# Reading a minibinder's interface with a bacterial cupin

A tryptophan stands out in one loop of the target, a bacterial mannose-6-phosphate isomerase of the cupin superfamily. It offers a binder both a broad ring to lean on and a stretch of backbone to pair with.

The target's sequence is: MKTTKTLFLLFTVIAIGFSACAQEDKRPLMGNSYGIINIEEYVTLLPKSHNGIIKDIRLLDREHAGVRIFRLYDEVPMHYHAKSDAYLYILNGKAEFYVADKGPVVAGRGDLLFWGKGTAHGNGKILEGPLDVLVFDAIARDPSDVIWVDPATQKKFLGN

The starting minibinder, 69 residues long, is: KRVQFFVKGPKGKIISDTKLKEIDEIFKKYSGIYDEDAPLQEKAKAIKNDEEAKKELEKLGVYIKEVED

Predicted complex (target, then binder):
Amino acid sequence: MKTTKTLFLLFTVIAIGFSACAQEDKRPLMGNSYGIINIEEYVTLLPKSHNGIIKDIRLLDREHAGVRIFRLYDEVPMHYHAKSDAYLYILNGKAEFYVADKGPVVAGRGDLLFWGKGTAHGNGKILEGPLDVLVFDAIARDPSDVIWVDPATQKKFLGN
Amino acid sequence: KRVQFFVKGPKGKIISDTKLKEIDEIFKKYSGIYDEDAPLQEKAKAIKNDEEAKKELEKLGVYIKEVED
């Protein structure tokens, strides 16, 4: 099940084509024009540990917006997105964030962060884990849409 | 050599909409990929060895760096 269309087709015929593997898959309704999603159910799919800085689960992609959740496991270097604005609601945890000239600013459950395309951002220390975030992207995020601040200049960029 | 990271942002904390459009136009022009839904990684791979494209990006403070996966 690699395509959104195939997943939705299987979902509509659950009673007929149902298999044991399909019952465990709480896959998002990618490409649908409407729906109701329980975010906490998807948060349970985020691993406790990960060999990387971040783990995303994409819940919904539309022509002009996308919805995902992610867990942070480490600090994220400063970077930009060229195409997408992002609106982040912190579901769990607490961490240091950098947004343009602001930072470090501690943000936790209940806080909303946002940045338009072309705005530098990153995060520092995770102060209370797990750090889980609900994200709305406009447009839906291309995972390769990342322009990094040069690793050699990260400290200078932050004013260190 | 299958993974490219875009290394560099401009010095400022905000890249203007004008500069973002200029970066996008360079990627389109030199990659030949005009599909707005095509991933940036795909365009970057197409131009990784194009010295003229790299010069144009560098004028905007953008560098492409090829890395091993």

Every structure and outcome here reflects a computed view of the interface, not a laboratory measurement. Each variant carries a replacement in the binder and is compared with the parent, the best design up to that point.

## The helices at the interface

Leu40, in the binder's second helix, hydrogen-bonds through its backbone to the target's Asp142 and Ser144. Does the L40M variant show enhanced predicted affinity over the parent?

Yes, predicted affinity is enhanced, and L40M is carried forward. Met40 keeps both bonds and also rests against the target's Ala82 and Asp145. Its longer, unbranched side chain probably reaches surface that leucine misses.

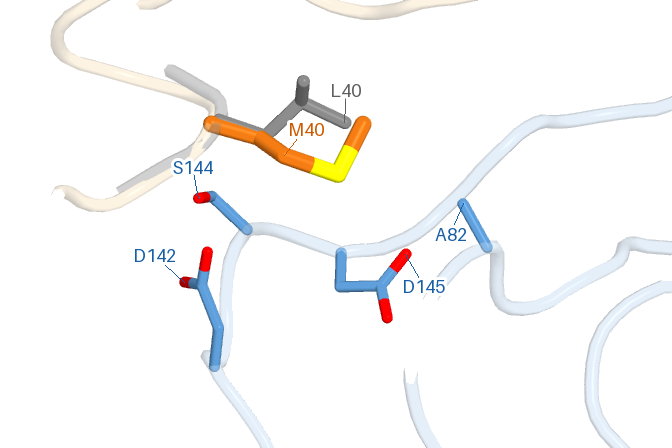
L40M is shown with the old side chain in gray, the new one in orange, and target residues Ala82, Asp142, Ser144 and Asp145 in blue. The close-ups each come from a single predicted structure, whose polar contacts are dashed; the text follows the consensus of the predictions, so the two can differ.

Leu20, in the binder's first helix, nestles against the target's Ala82 and Lys117. Were the binder to carry L20K, how would it fare relative to the parent?

Far worse, according to the prediction, which finds no reliable placement for the binder. A positive charge is probably unwelcome beside a methyl group and another lysine.

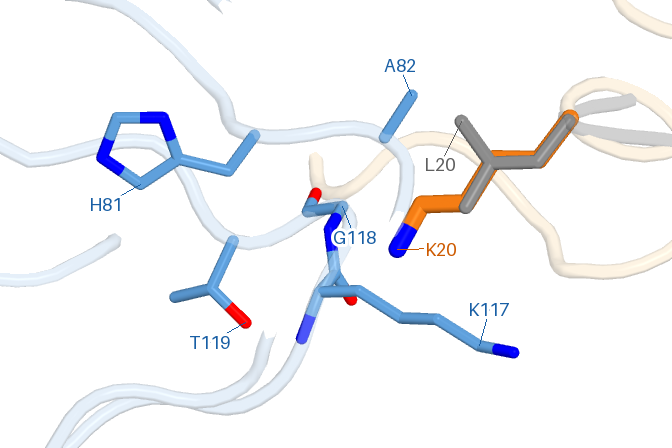
L20K is laid onto the parent's pose beside target residues Ala82, Lys117 and Gly118.

L20Y puts an aromatic ring where the same leucine meets Ala82 and Lys117. Does this variant gain or lose predicted affinity?

It loses a great deal of predicted affinity, and no convincing complex forms. Tyrosine is uncharged, so the trouble may be a rigid ring too large for the space.

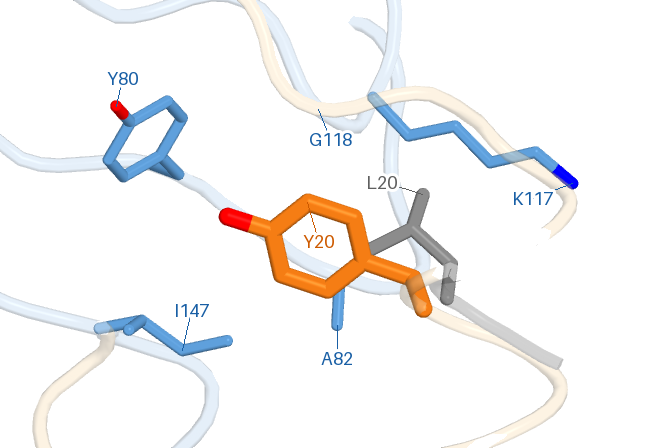
L20Y is laid onto the parent's pose near target residues Tyr80, Ala82, Lys117 and Ile147.

## The first strand and the second helix

Phe5, in the binder's first strand, lies against the target's Ile147 and pairs backbone to backbone with the tryptophan, Trp148. Would the F5L variant bind less well than the parent?

No, it is predicted to bind better, and F5L joins L40M in the parent. Leu5 preserves both interactions, while the binder's Val7 now also reaches Ile147. A smaller hydrophobic side chain may let the strand settle more closely along the target.

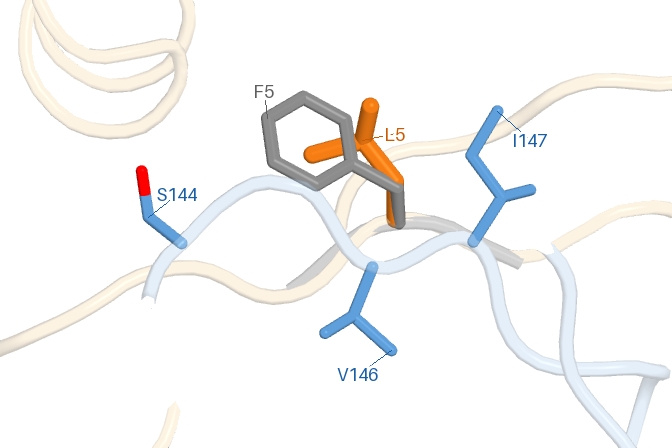
F5L appears with target residues Ser144, Val146 and Ile147.

The binder's Gln41, in the second helix, makes a backbone hydrogen bond to the target's Ser144. Would the Q41I variant bind more weakly or more strongly?

Much more weakly, the prediction suggests. Ile41 touches Ser144 without that bond. Although Met40 picks up contact with the target's Ala82, the binder's Asp24 and Glu36 lose their salt bridges to the target's Lys83, and its Gly12 loses a hydrogen bond to the target's Tyr80. Isoleucine branches close to the backbone, which may nudge the helix and disturb distant contacts.

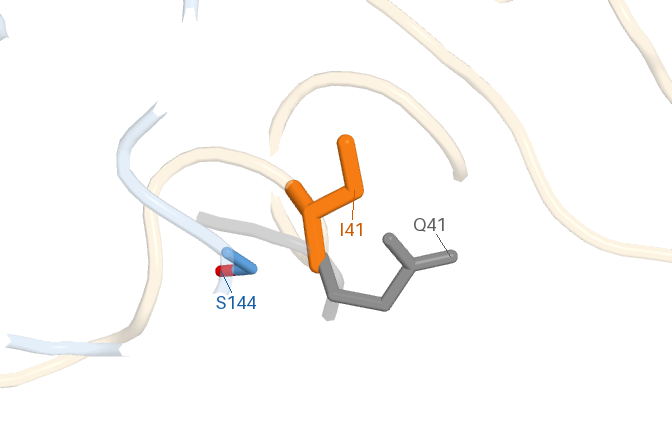
Q41I appears beside the target's Ser144.

In the current parent, Met40 leans on the target's Asp145 and bonds through its backbone to Asp142 and Ser144. Does the M40K variant show enhanced predicted affinity?

No, predicted affinity is greatly diminished, and the binder's position becomes uncertain. Nearby aspartates do not guarantee a home for lysine. Taken together, leucine, methionine and lysine suggest that this position favors a flexible side chain that stays nonpolar to its tip.

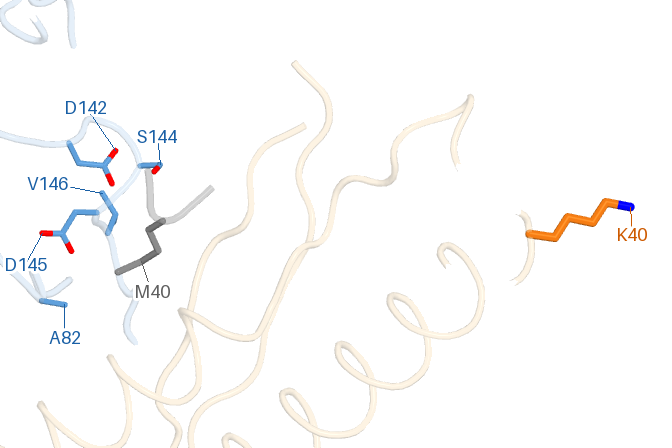
M40K is laid onto the parent's pose among target residues Ala82, Asp142, Ser144 and Asp145.

## Beside the target's aromatic rings

Pro10, in the loop after the binder's first strand, only grazes the target's Phe157. Were the binder to carry P10S, how would it fare?

Likely on par with the parent, by the prediction, so proline stays. Ser10 makes no lasting contact with the target, which suggests that neither proline's rigidity nor its light touch matters much in this parent.

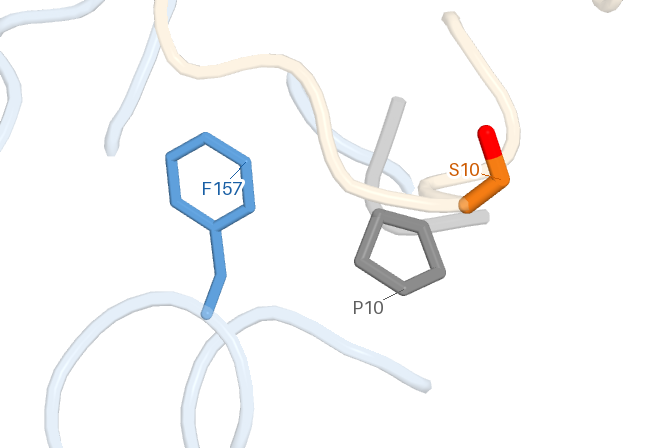
P10S appears near the target's Phe157.

On the first strand, the binder's Gln4 lies against the target's Trp148. Does the Q4V variant gain or lose affinity?

Neither; predicted affinity is conserved, and the parent keeps glutamine. The shorter valine just brushes the tryptophan, and the bond from the binder's Gly12 to the target's Tyr80 disappears. Apparently both contacts can give way at little cost.

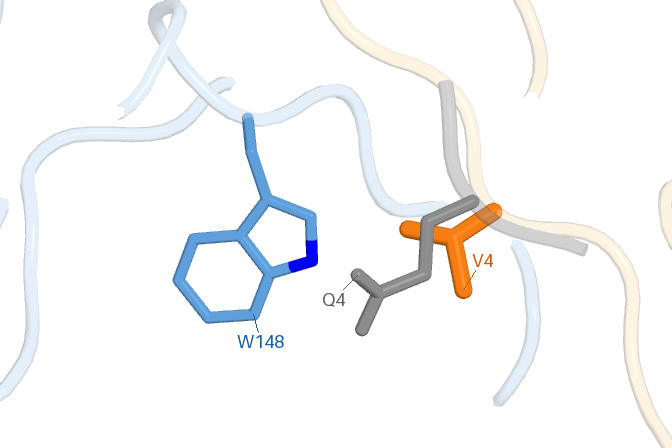
Q4V appears beside the target's Trp148.

## The first helix and the loop leading to it

L20G removes the side chain with which the binder's Leu20 meets the target's Ala82 and Lys117. Would this variant bind less well than the parent?

Yes, it is expected to bind far less well, and no dependable bound arrangement emerges. Glycine leaves nothing to fill the space, and its flexibility may also loosen the helix.

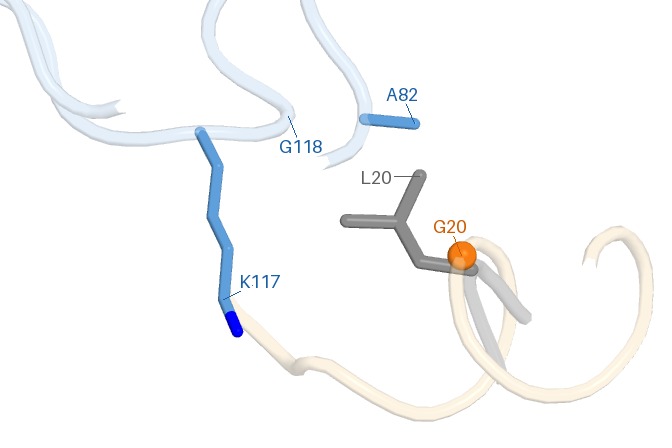
L20G is laid onto the parent's pose beside target residues Ala82, Lys117 and Gly118.

Lys8, early in the binder's loop, has only a glancing contact with the target's Asp150. Would the K8V variant bind more weakly or more strongly?

Much more weakly, as modelled. The binder shifts, leaving Val8 in faint contact with the target's Ile147, Trp148 and Gln154. The binder's Ile15 gains packing against the target's Gly118, but Gly12 loses its bond to the target's Tyr80, and Lys13 gives up both packing and hydrogen bonding with the target's Phe157. The cost probably comes from this wider rearrangement, though lysine's slight contact does not explain why it happens.

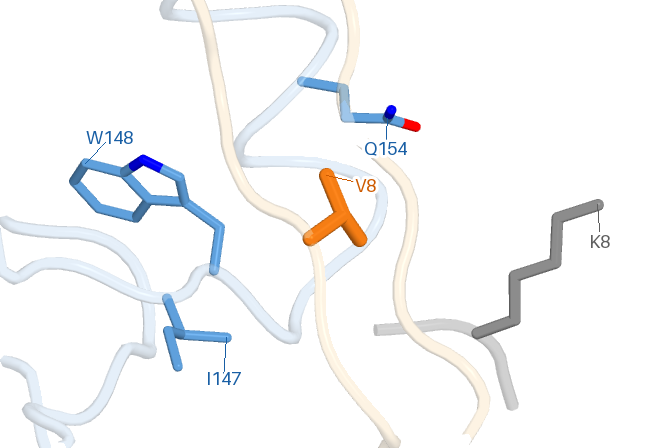
K8V is shown with the parent laid onto the variant's pose, near target residues Ile147, Trp148 and Gln154.

L20I keeps the size and hydrophobicity of the binder's Leu20, which touches the target's Ala82 and Lys117, but moves its branch point. Does this variant show enhanced predicted affinity?

No, predicted affinity is sharply diminished. Ile20 reaches Ala82 but not Lys117. The binder's Ala38 gains a backbone hydrogen bond to the target's Lys83, while Asp24 and Glu36 lose their salt bridges to it. Alongside lysine, tyrosine and glycine, this suggests that leucine's particular shape matters as well as its oily character.

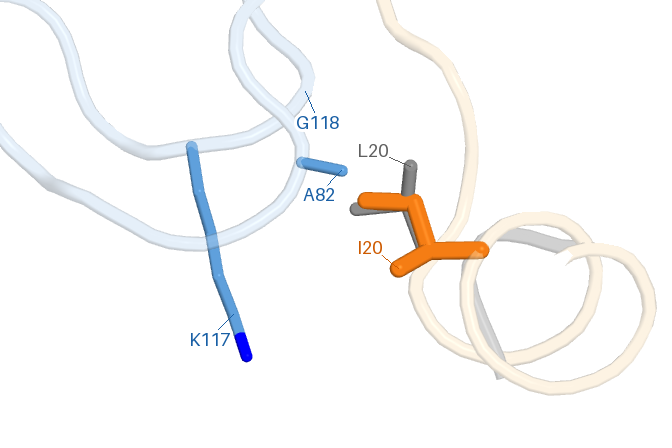
L20I appears with target residues Ala82, Lys117 and Gly118.

In the binder's loop, Lys13 lies among the target's Ala100, Asp101, Ala120 and Phe157. It pairs backbone to backbone with Ala120 and hydrogen-bonds to the backbone of Phe157. Were the binder to carry K13F, how would it fare?

The prediction puts it on par with the parent, and lysine stays. Phe13 keeps the same packing partners and the Ala120 pairing, but lacks the bond to Phe157. Covering this surface seems to matter more than carrying a charge.

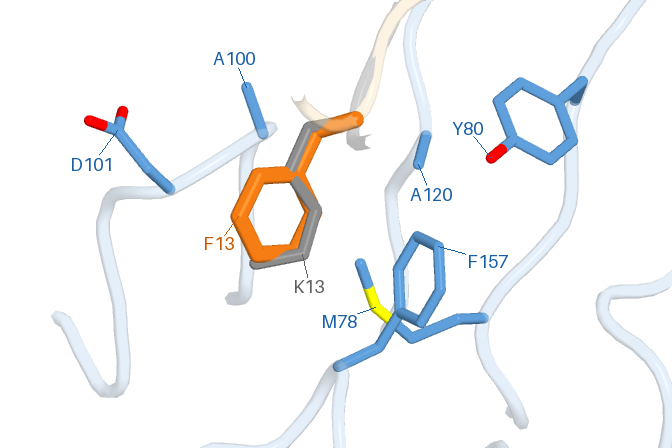
K13F appears among target residues Ala100, Asp101, Ala120 and Phe157.

Further along, the binder's Ile15 rests on the target's Tyr80 and shares a backbone hydrogen bond with Gly118. Does the I15K variant gain or lose affinity?

It loses heavily in predicted affinity, with no trustworthy docking arrangement to inspect. A compact hydrophobic group probably covers the tyrosine in a way that a mobile, charged chain cannot.

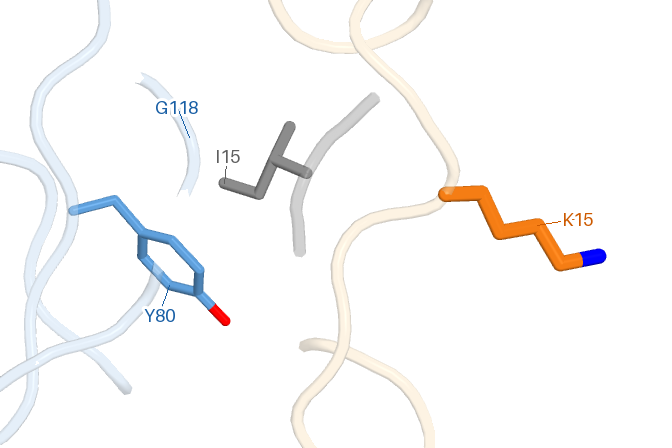
I15K is laid onto the parent's pose beside target residues Tyr80 and Gly118.

Its neighbor in the binder, Ile14, sits against the target's Thr119. Would the I14K variant bind less well than the parent?

No, it is predicted to bind about as well, and the parent is unchanged. Lys14 trades the Thr119 contact for packing against the target's Gly118 and a hydrogen bond to the backbone of Lys117. Adjacent side chains in an extended segment often point opposite ways, which may be why lysine suits position 14 so much better than position 15.

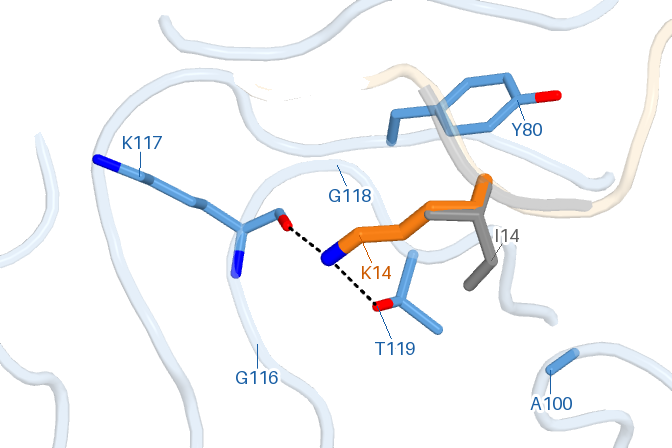
I14K appears with target residues Lys117, Gly118 and Thr119.

The binder's Leu20 still meets the target's Ala82 and Lys117 in the parent that includes F5L. In this setting, would the L20K variant bind more weakly or more strongly?

Again, the prediction is for much weaker binding, with no well-defined placement. The replacement in the strand apparently does nothing to make a charge acceptable here.

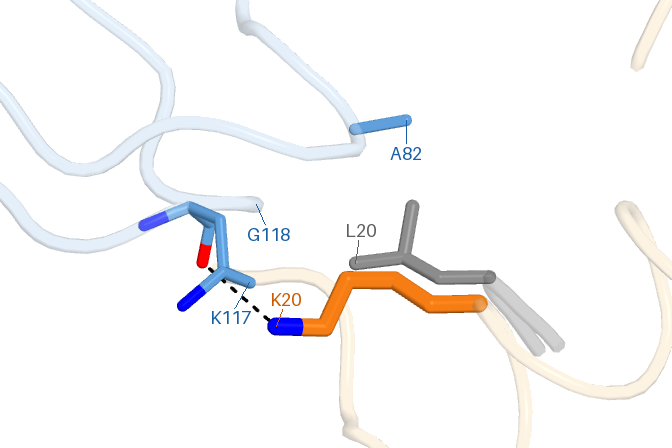
L20K appears beside target residues Ala82, Lys117 and Gly118.

Gly9, in the binder's loop, has no consistent contact with the target. Does the G9N variant show enhanced predicted affinity?

Yes, predicted affinity is enhanced, and G9N is kept. Asn9 only skims the target's Thr153, but the binder's Pro10 now settles against the target's Val149. Asparagine allows fewer backbone shapes than glycine, so it may help by steadying the loop.

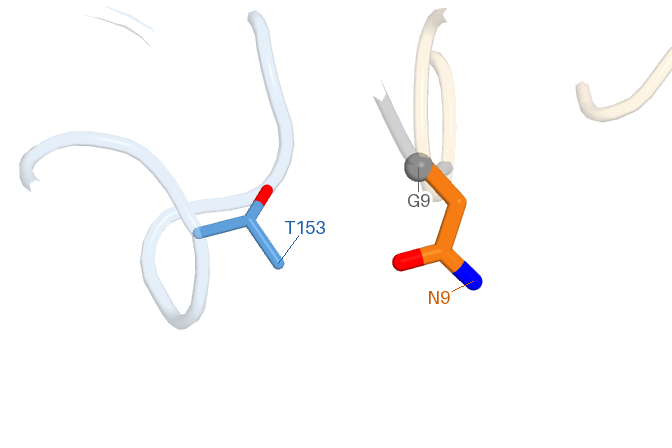
G9N appears near the target's Thr153.

## The interface as a whole

The best design overall is F5L/G9N/L40M, which has a confidently modelled interface and is predicted to bind far better than the starting design.

Its sequence is: KRVQLFVKNPKGKIISDTKLKEIDEIFKKYSGIYDEDAPMQEKAKAIKNDEEAKKELEKLGVYIKEVED

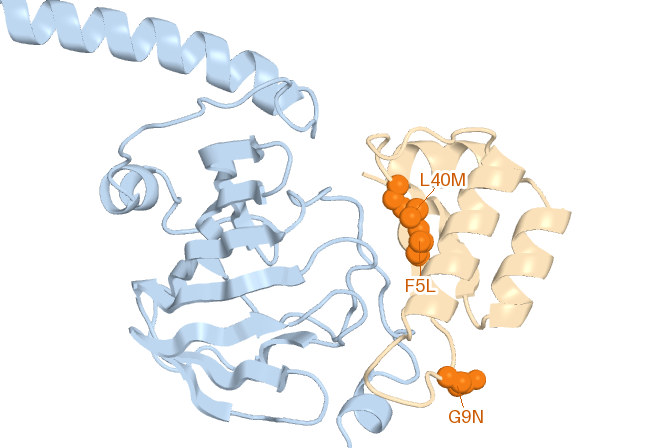
The whole complex shows the target in pale blue and the binder in pale orange, with the F5L/G9N/L40M side chains as orange spheres.

The predictions favor a binder that combines backbone pairing with well-fitted hydrophobic side chains. Leu5 and Val7 bond to the target's backbone around Trp148 and cover Ile147, with leucine preferred to phenylalanine at position 5. In the loop, positions 13 and 15 pair with the target's Ala120 and Gly118, and the nonpolar Ile15 covers its Tyr80. The helices do best with leucine at position 20, against the target's Ala82 and Lys117, and methionine at position 40, near its Ser144.

The predictions also favor keeping the binder's Lys8 and Gln41, and choosing asparagine over glycine at position 9. The acidic Asp24 and Glu36 seem worth holding within reach of the target's Lys83, although no variant tests them directly. Positions 4, 10, 13 and 14 each tolerate the one replacement tried.

The choices to avoid, on this computed evidence, are lysine at positions 15, 20 and 40, a bulky, absent or differently branched side chain at position 20, and the near-backbone branching of valine at position 8 or isoleucine at position 41.